How can one small binder cover a surface that mixes greasy side chains, exposed backbone and charges of both signs? That is the problem posed by this site on an AsnC family transcriptional regulator from Cupriavidus, where strands lie beside a helix. Burying the nonpolar parts is favorable, but polar groups buried with them need new partners.

Target sequence: MPATADPTLRLDFRLTDDDLLGAMEWVLANARRTGLALQQLRFDASARHLVNATLTAADADRLHLFVRRLGNGMDVEILMADFGEDEPAADGRPGVPAAAEPELALHA

Starting nanobody (VHH): QLQLVESGGGLVQAGGSLRLSCTASGSTYNMGWFRQGPGKEREFVAYINAKGDSIYYADSVKGRFTISRDNAKNTLYLQMNSLKSEDTAVYYCAALVLGDPYTTVWGKGTRVTVSS

Modelled complex:
Amino acid sequence: MPATADPTLRLDFRLTDDDLLGAMEWVLANARRTGLALQQLRFDASARHLVNATLTAADADRLHLFVRRLGNGMDVEILMADFGEDEPAADGRPGVPAAAEPELALHA
Amino acid sequence: QLQLVESGGGLVQAGGSLRLSCTASGSTYNMGWFRQGPGKEREFVAYINAKGDSIYYADSVKGRFTISRDNAKNTLYLQMNSLKSEDTAVYYCAALVLGDPYTTVWGKGTRVTVSS
């Protein structure tokens, strides 16, 4: 089996400040300073400034630190922070028949 | 470890309604519903923040689905009206759990099948 993916974070957050560019710059600068790689970023101002991001890092602790820093931010509301290390499929979905992960709050 | 248990799924005719529930075994923060249809990637359905005053819906469900929560019961709801065959999916509850770091915990899902 390919043991191929760096630790991955799927992150949804909302920018809550009128200075959208400044808030986004702060988020991205934080990601860069923490050593994260940006894999996907989608922003929709019409959806109350929702941002969907996928980020990777050399280790999971960097992802955790990043989410901690965002949680302390005044201009960001975290909606979802899904760390994919529990399942290599990384998208958090049970499309992988992953019986062992049920104690991660999965119930049939 | 926080656990989420969904219920309320089933078989329903198009145009019908179902109400999904998701009970958390402990305190949760922001919560949402996601779904995965046959042969599709999991997709966002609806989101509600901890206070219940910030709510989002995917465009495909706006006007038909209503998310709500009862924090006294640690329970999240999804009222699904005017169901269509494309709503057929396994529906997953997701909860952001406050911690260091904040992280999302997933339920195992409840199956909804909409027949024509």
């Amino acid at each position: 089996m390919p043991a191929t993916a760096d630790p991955t974070l799927r992150l949804d957050f909302r920018l809550t400040d009128d200075d959208l560019l400044g808030a986004m710059e702060w988020v991205l600068a934080n990601a860069r300073r923490t050593g994260l790689a940006l894999q996907q970023l989608r922003f929709d101002a019409s959806a109350r400034h929702l941002v969907n991001a996928t980020l990777t890092a050399a280790d999971a602790d960097r992802l955790h630190l990043f989410v901690r820093r965002l949680g302390n931010g005044m201009d960001v509301e975290i909606l979802m922070a899904d760390f994919g290390e529990d399942e290599p499929a990384a998208d958090g979905r049970p499309g992988v028949p992953a019986a062992a992960e049920p104690e991660l709050a999965l119930h049939a | 470890q926080l656990q989420l248990v969904e219920s309320g799924g089933g078989l329903v005719q198009a145009g019908g309604s179902l109400r999904l529930s998701c009970t958390a075994s402990g305190s949760t923060y922001n919560m949402g519903w996601f779904r995965q249809g046959p042969g599709k990637e999991r997709e966002f359905v609806a989101y509600i923040n901890a206070k219940g005053d910030s709510i989002y819906y995917a465009d495909s469900v706006k006007g038909r689905f209503t998310i709500s929560r009862d924090n006294a019961k640690n329970t999240l709801y999804l009222q699904m009206n005017s169901l269509k065959s494309e709503d057929t999916a396994v529906y997953y509850c997701a909860a952001l759990v406050l911690g260091d770091p904040y992280t999302t915990v997933w339920g195992k899902g409840t199956r909804v099948t909409v027949s024509s």

All structures and binding changes here come from computation, and none is measured. Residues are numbered sequentially along each chain, without an antibody numbering scheme. Every swap is in the binder, whose variable loops are called CDR1, CDR2 and CDR3.

## Step 1

What does I55V + L96D do to the starting design?

Prediction: Computed binding goes down, and neither swap is kept. In the start, binder Leu96 in CDR3 rests against target Ile78 and Met80, while binder Ile55 in CDR2 hydrogen-bonds through its backbone to target Arg48. The variant cannot be placed reliably. A charge on that greasy patch is the likelier culprit, though the swaps are not tested separately.

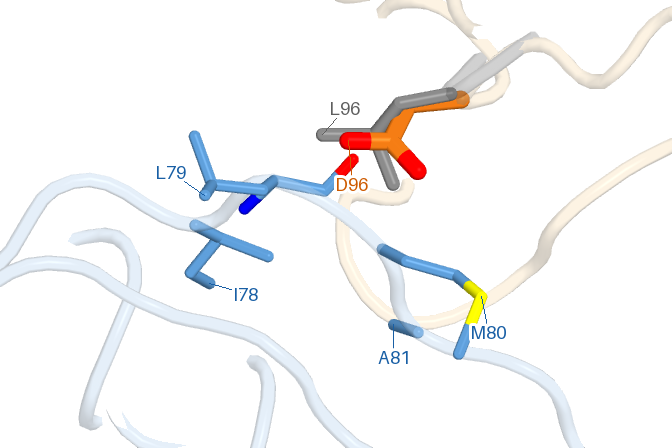
L96D laid onto the earlier pose near target Ile78 and Met80, with the old side chain gray, the new one orange and target residues blue. These views use one predicted model apiece and draw its polar contacts as dashes; the description keeps to bonds found in a majority of the models.

## Step 2

How does S54R + T104I fare?

Prediction: The modelled interaction gets weaker, with no dependable arrangement, so the start stands. Binder Ser54 only grazes target Arg14, Arg48 and Glu77, and an arginine there may be repelled by the first two. Binder Thr104 in CDR3 contacts target Met80 and Asp82 and bonds to the target's Ala81 backbone through both its own backbone and its hydroxyl. Isoleucine has no such hydroxyl.

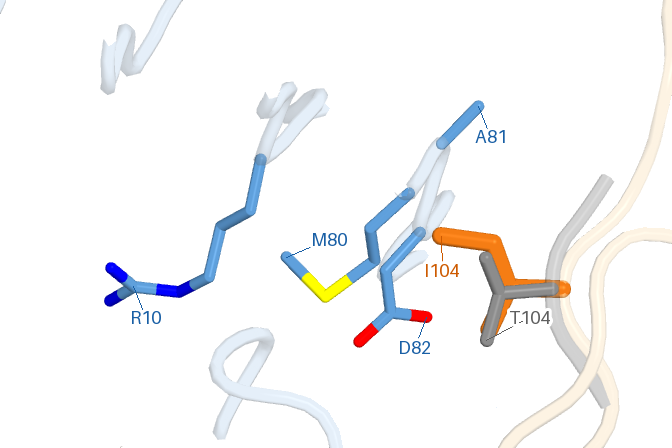
T104I laid onto the earlier pose, beside target Met80, Ala81 and Asp82.

## Step 3

What happens with Y56W + T104S?

Prediction: The effect on computed binding is positive, making this the best design so far. At the end of CDR2, binder Tyr56 hydrogen-bonds to target Arg14 and lies against Arg14, Arg48 and Leu79. In a shifted pose, tryptophan keeps those neighbors, adds target Ala47 and Leu50, and bonds to the Ala47 backbone instead. Binder Ser104 retains the bonds to target Ala81 but loses the packing on Met80 and Asp82. The broader ring plausibly explains the gain, although neither swap is isolated.

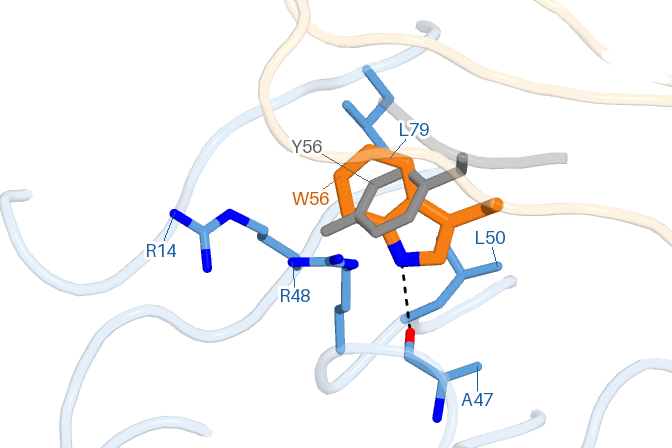
Y56W among target Arg14, Ala47, Arg48, Leu50 and Leu79.

## Step 4

What follows from T103F + S104V in CDR3?

Prediction: Computed binding drops steeply, and the pair is discarded. Beforehand, binder Thr103 leans on target Phe83 and binder Ser104 bonds to the backbone of target Ala81. No trustworthy pose emerges afterward. Valine removes the bonding hydroxyl, and phenylalanine may be too bulky at 103.

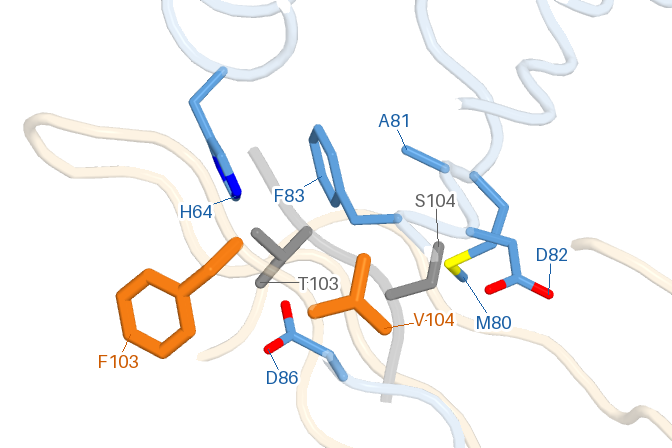
T103F + S104V with target His64, Met80, Ala81, Asp82 and Phe83.

## Step 5

How does the same loop respond to D100W + T103V?

Prediction: The modelled interaction gets far weaker, so the step 3 design stays. Tryptophan cannot reproduce the salt bridge from binder Asp100 to target Arg68. Valine resembles Thr103 in shape but removes a polar group near target Phe83. With the variant's placement uncertain, the lost charge pair is only a likely cause.

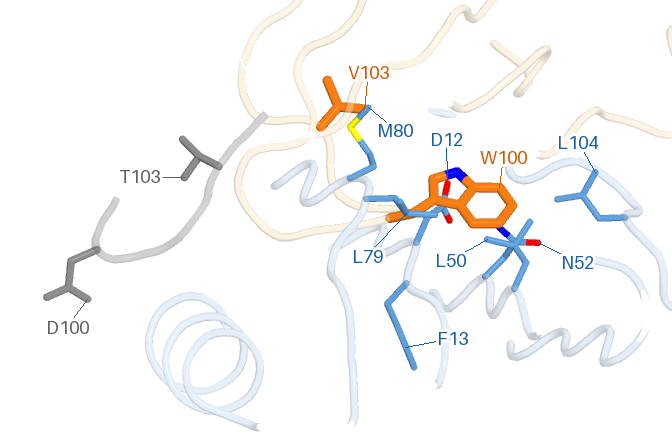
D100W + T103V laid onto the earlier pose, with target Asp12, Phe13, Leu50, Leu79 and Met80 drawn.

## Step 6

Which way does W56Y + Y102I move the design?

Prediction: Computed binding goes down, and both swaps are set aside. Binder Tyr56 bonds to the backbone of target Ala47 and Arg48 but lacks tryptophan's packing on Arg14, Leu50 and Leu79. In CDR3, position 102 trades target Gly71 and Ile78 for Val67. As the binder shifts, its Tyr47 switches from target Asp12 to Glu77 and its Asn30 stops packing against target Leu79. Either swap could be responsible.

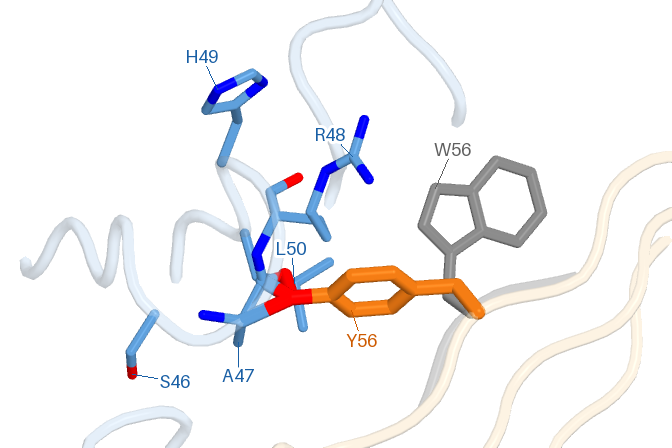
W56Y near target Ala47, Arg48 and Leu50, with the old binder laid onto the new pose.

## Step 7

What about I55T + W56Y?

Prediction: The predicted effect is negative, leaving the best design so far unchanged. Binder Ile55 only brushes target Arg48, and Thr55 makes no lasting contact. Binder Tyr56 covers target Arg14 and Arg48 but misses Ala47, Leu50 and Leu79. The pose moves, and the binder's Asn30 and Tyr102 also lose packing. The smaller ring, shared with step 6, may seat the binder less well.

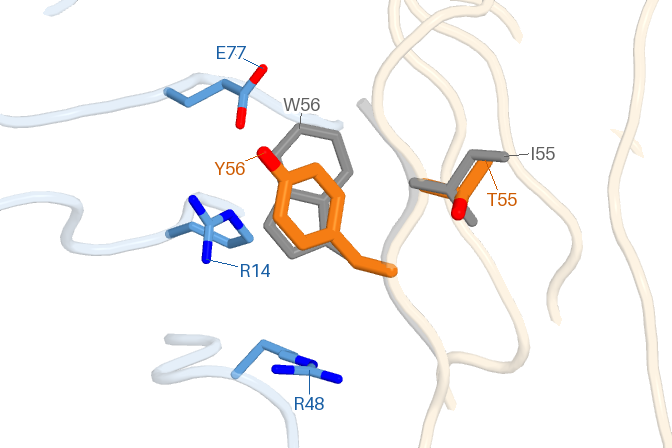
I55T + W56Y near target Arg14, Arg48 and Glu77, with the old binder laid onto the new pose.

## Step 8

What is the result of D53N + Y102R?

Prediction: Computed binding falls a long way, no clear pose is found, and the pair is dropped. Binder Asp53 in CDR2 has only a glancing contact with target Arg48, while binder Tyr102 covers target Gly71 and Ile78. Arginine may suit that nonpolar spot poorly, and both swaps make the binder more positive near target arginines.

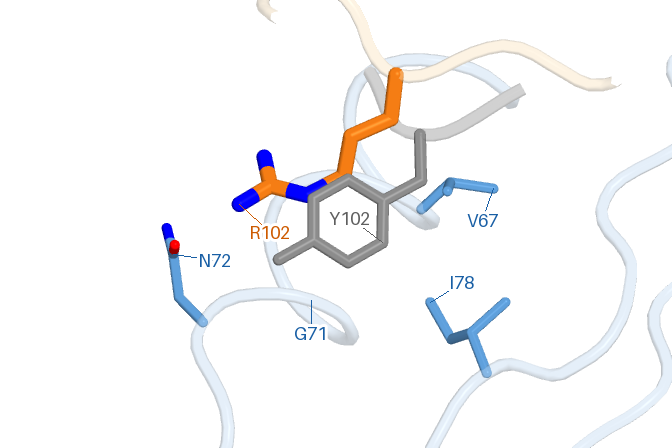
Y102R laid onto the earlier pose, beside target Val67, Gly71, Asn72 and Ile78.

## Step 9

How does W56L + D100N compare?

Prediction: The modelled interaction weakens, so neither swap carries forward. Binder Leu56 reaches only Arg14 and Arg48 of the target residues that tryptophan covers. Neutral Asn100 gives up the salt bridge and scarcely meets target Arg68. The binder repositions, with its Tyr47 leaving target Asp12 and both its Tyr47 and Ser54 bonding to target Glu77. Those new bonds apparently do not repay the losses.

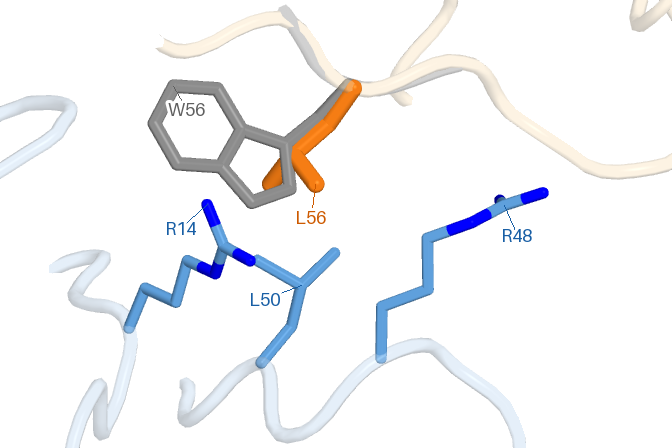
W56L near target Arg14, Arg48 and Leu50, with the old binder laid onto the new pose.

## Step 10

What does Y102L do alone?

Prediction: Computed binding goes down, and tyrosine stays. Where binder Tyr102 sits against target Gly71 and Ile78, leucine merely skims Val67, Ile78, Ala81 and Phe83. The altered pose also costs packing at the binder's Asn30, Tyr47 and Trp56, and brings its Lys62 near the like charge of target Arg48. Being hydrophobic seems insufficient here without a snug fit.

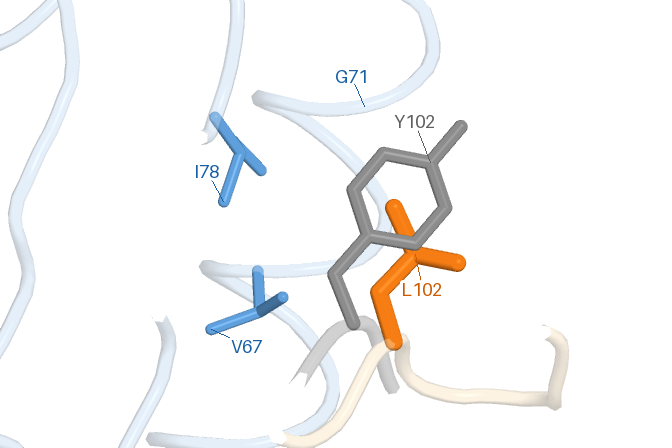
Y102L with target Val67, Gly71 and Ile78.

## Step 11

Where does I55T + S104T lead?

Prediction: The modelled interaction gets stronger, and both swaps join the best design so far. Binder Thr104 keeps the bonds to the target's Ala81 backbone and regains contact with Met80, probably through its extra methyl group. Position 55 still hardly meets target Arg48, and binder Tyr102 loses target Gly71 as the pose adjusts. The contacts point toward Thr104, but the paired swaps leave the credit unsettled.

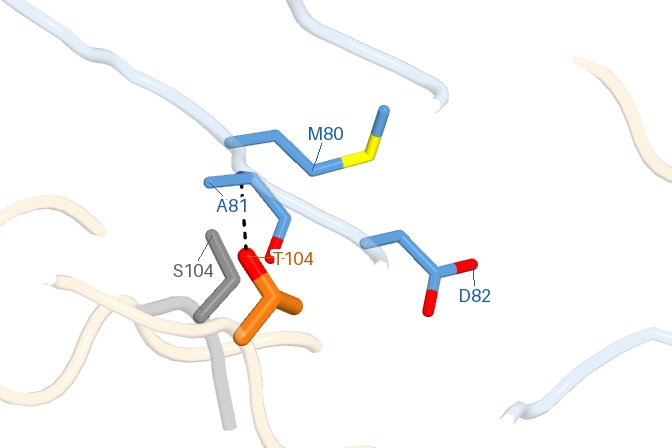
S104T beside target Met80, Ala81 and Asp82.

## Step 12

How does Y102I fare by itself in this design?

Prediction: Computed binding goes up, and the swap is kept. Position 102 moves from target Ile78 on the strand to Val67 on the helix. Isoleucine branches closer to the backbone than leucine and may fit there better, though step 10 uses a different background. The shift costs the binder's Phe44 and Tyr47 their contact with target Leu50, and its Trp56 a bond to the target's Arg48 backbone, so contacts do not fully explain the gain. The result hints that W56Y is the liability in step 6.

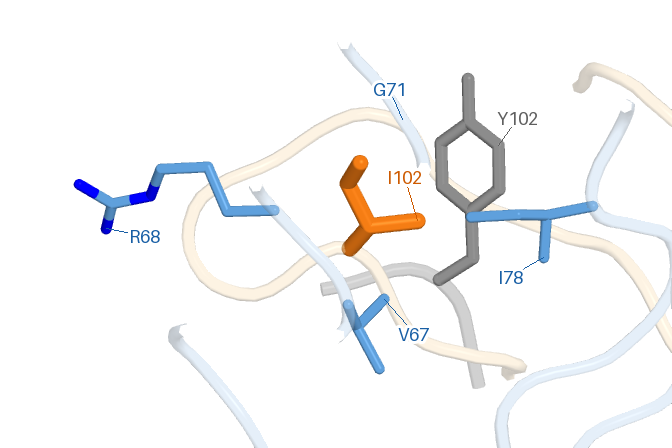
Y102I with target Val67, Arg68, Gly71 and Ile78.

## Step 13

What does Y47K do at the start of CDR2?

Prediction: The predicted effect is strongly negative, and the swap is rejected. Binder Tyr47 hydrogen-bonds to target Asp12 and lies across Asp12, Leu79 and Met80. Lysine could in principle pair with the aspartate, yet the variant has no convincing pose. A flexible, charged chain probably cannot replace the ring over the nonpolar residues.

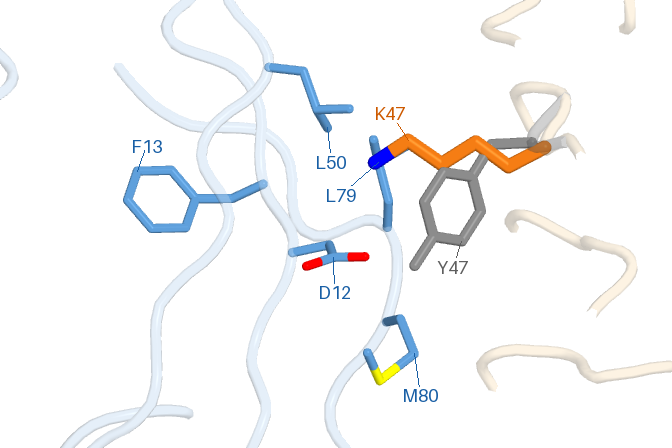
Y47K laid onto the earlier pose, near target Asp12, Leu79 and Met80.

## Step 14

What comes of D53W + D100M?

Prediction: The modelled interaction becomes much weaker, and both aspartates are retained. Methionine cannot form binder Asp100's salt bridge with target Arg68, while tryptophan adds bulk where binder Asp53 just reaches target Arg48. The complex is too uncertain to supply new contacts, but removing two negative charges that face arginines is a plausible cost.

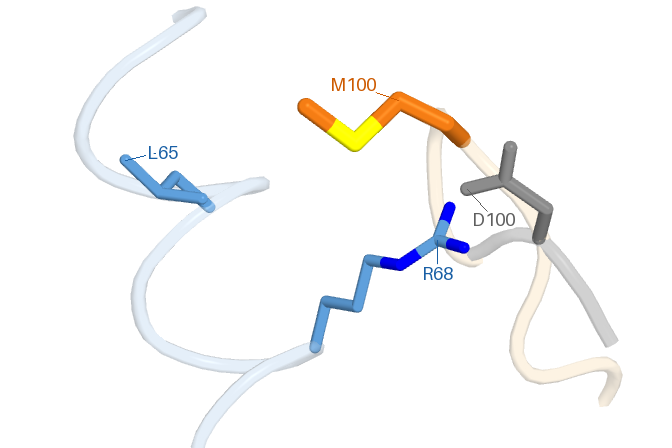
D100M with target Leu65 and Arg68.

## Step 15

How does the design respond to Y47V + L96F?

Prediction: Computed binding goes down sharply, with no reliable placement, so the step 12 design holds. Valine lacks both the hydroxyl that binder Tyr47 offers target Asp12 and its reach over Leu79 and Met80. Phenylalanine may crowd the place where binder Leu96 meets target Ile78 and Met80. Their shares of the loss are unknown.

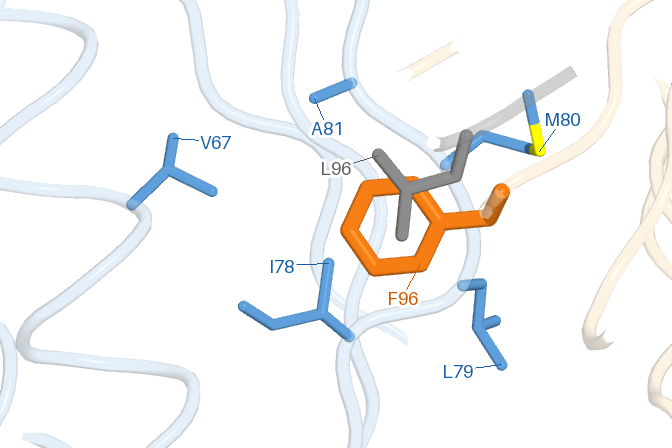
L96F among target Val67, Ile78, Leu79, Met80 and Ala81.

## Step 16

What is the effect of N30D + W56Y?

Prediction: A large negative effect is predicted, and neither swap is adopted. Binder Asn30 in CDR1 hydrogen-bonds to target Glu77 and the Ile78 backbone, and touches Leu79. Aspartate lacks the amide donor and may repel Glu77, while tyrosine shrinks the ring spanning target Arg14, Arg48, Leu50 and Leu79. No dependable structure is available to check either idea.

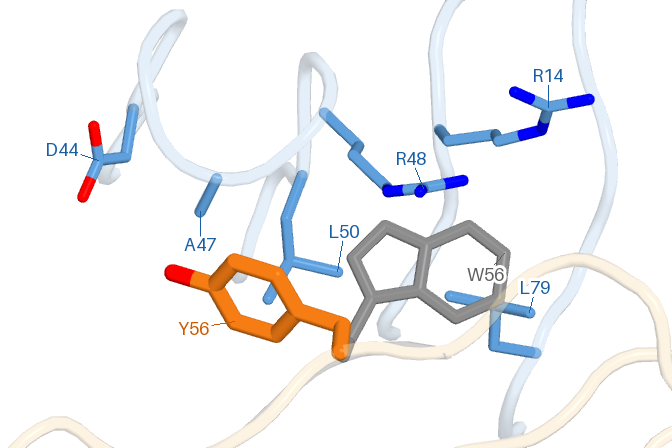
W56Y laid onto the earlier pose, near target Arg14, Ala47, Arg48, Leu50 and Leu79.

## Step 17

How does T55Q + T104V turn out?

Prediction: The modelled interaction gets far weaker, the pose is unresolved, and the pair is discarded. Binder Thr55 makes only faint contact with target Arg48. Valine nearly matches binder Thr104 in shape but has no hydroxyl for the target's Ala81 backbone. That explanation agrees with steps 2 and 4, although Gln55 may contribute.

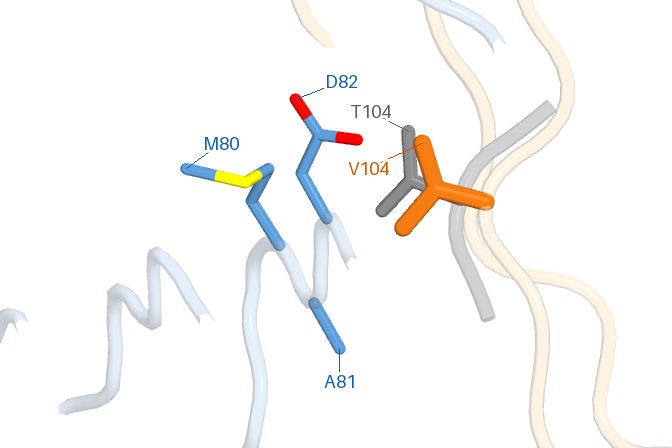
T104V laid onto the earlier pose, beside target Met80, Ala81 and Asp82.

## What does this target want from a binder?

The best design overall comes from step 12 and differs from the start by I55T + Y56W + Y102I. Its computed binding is far better than the start's, and its interface is predicted with moderate confidence.

Final sequence: QLQLVESGGGLVQAGGSLRLSCTASGSTYNMGWFRQGPGKEREFVAYINAKGDSTWYADSVKGRFTISRDNAKNTLYLQMNSLKSEDTAVYYCAALVLGDPITTVWGKGTRVTVSS

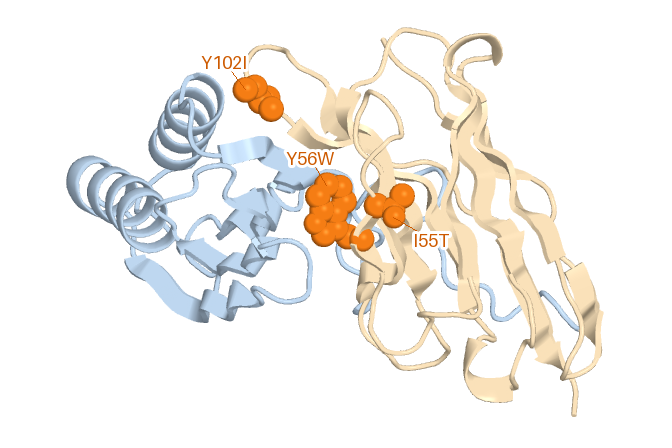
The whole final complex, with the target pale blue, the binder pale orange and the side chains from I55T + Y56W + Y102I as orange spheres.

The predictions favor broad rings over the target's strands. Binder Trp56 spans target Arg14, Arg48, Leu50 and Leu79, while binder Tyr47 covers target Leu79 and Met80 and bonds to Asp12. In CDR3 they favor well-fitting nonpolar side chains: Leu96 against target Ile78 and Met80, and Ile102 against target Val67. The binder's Pro101 and Thr103 complete this patch at target Phe83.

The favored designs also match polar groups precisely, with binder Asn30 at target Glu77, binder Asp100 at target Arg68, and a small hydroxyl-bearing residue at 104 for the target's Ala81 backbone. These preferences rest on paired swaps and are less certain.

Single swaps argue against lysine at binder position 47 and leucine at 102. More tentatively, the predictions advise against charge at 30, 96 or 102, a smaller side chain at 56, and removing either the negative charge at 100 or the hydroxyl at 104.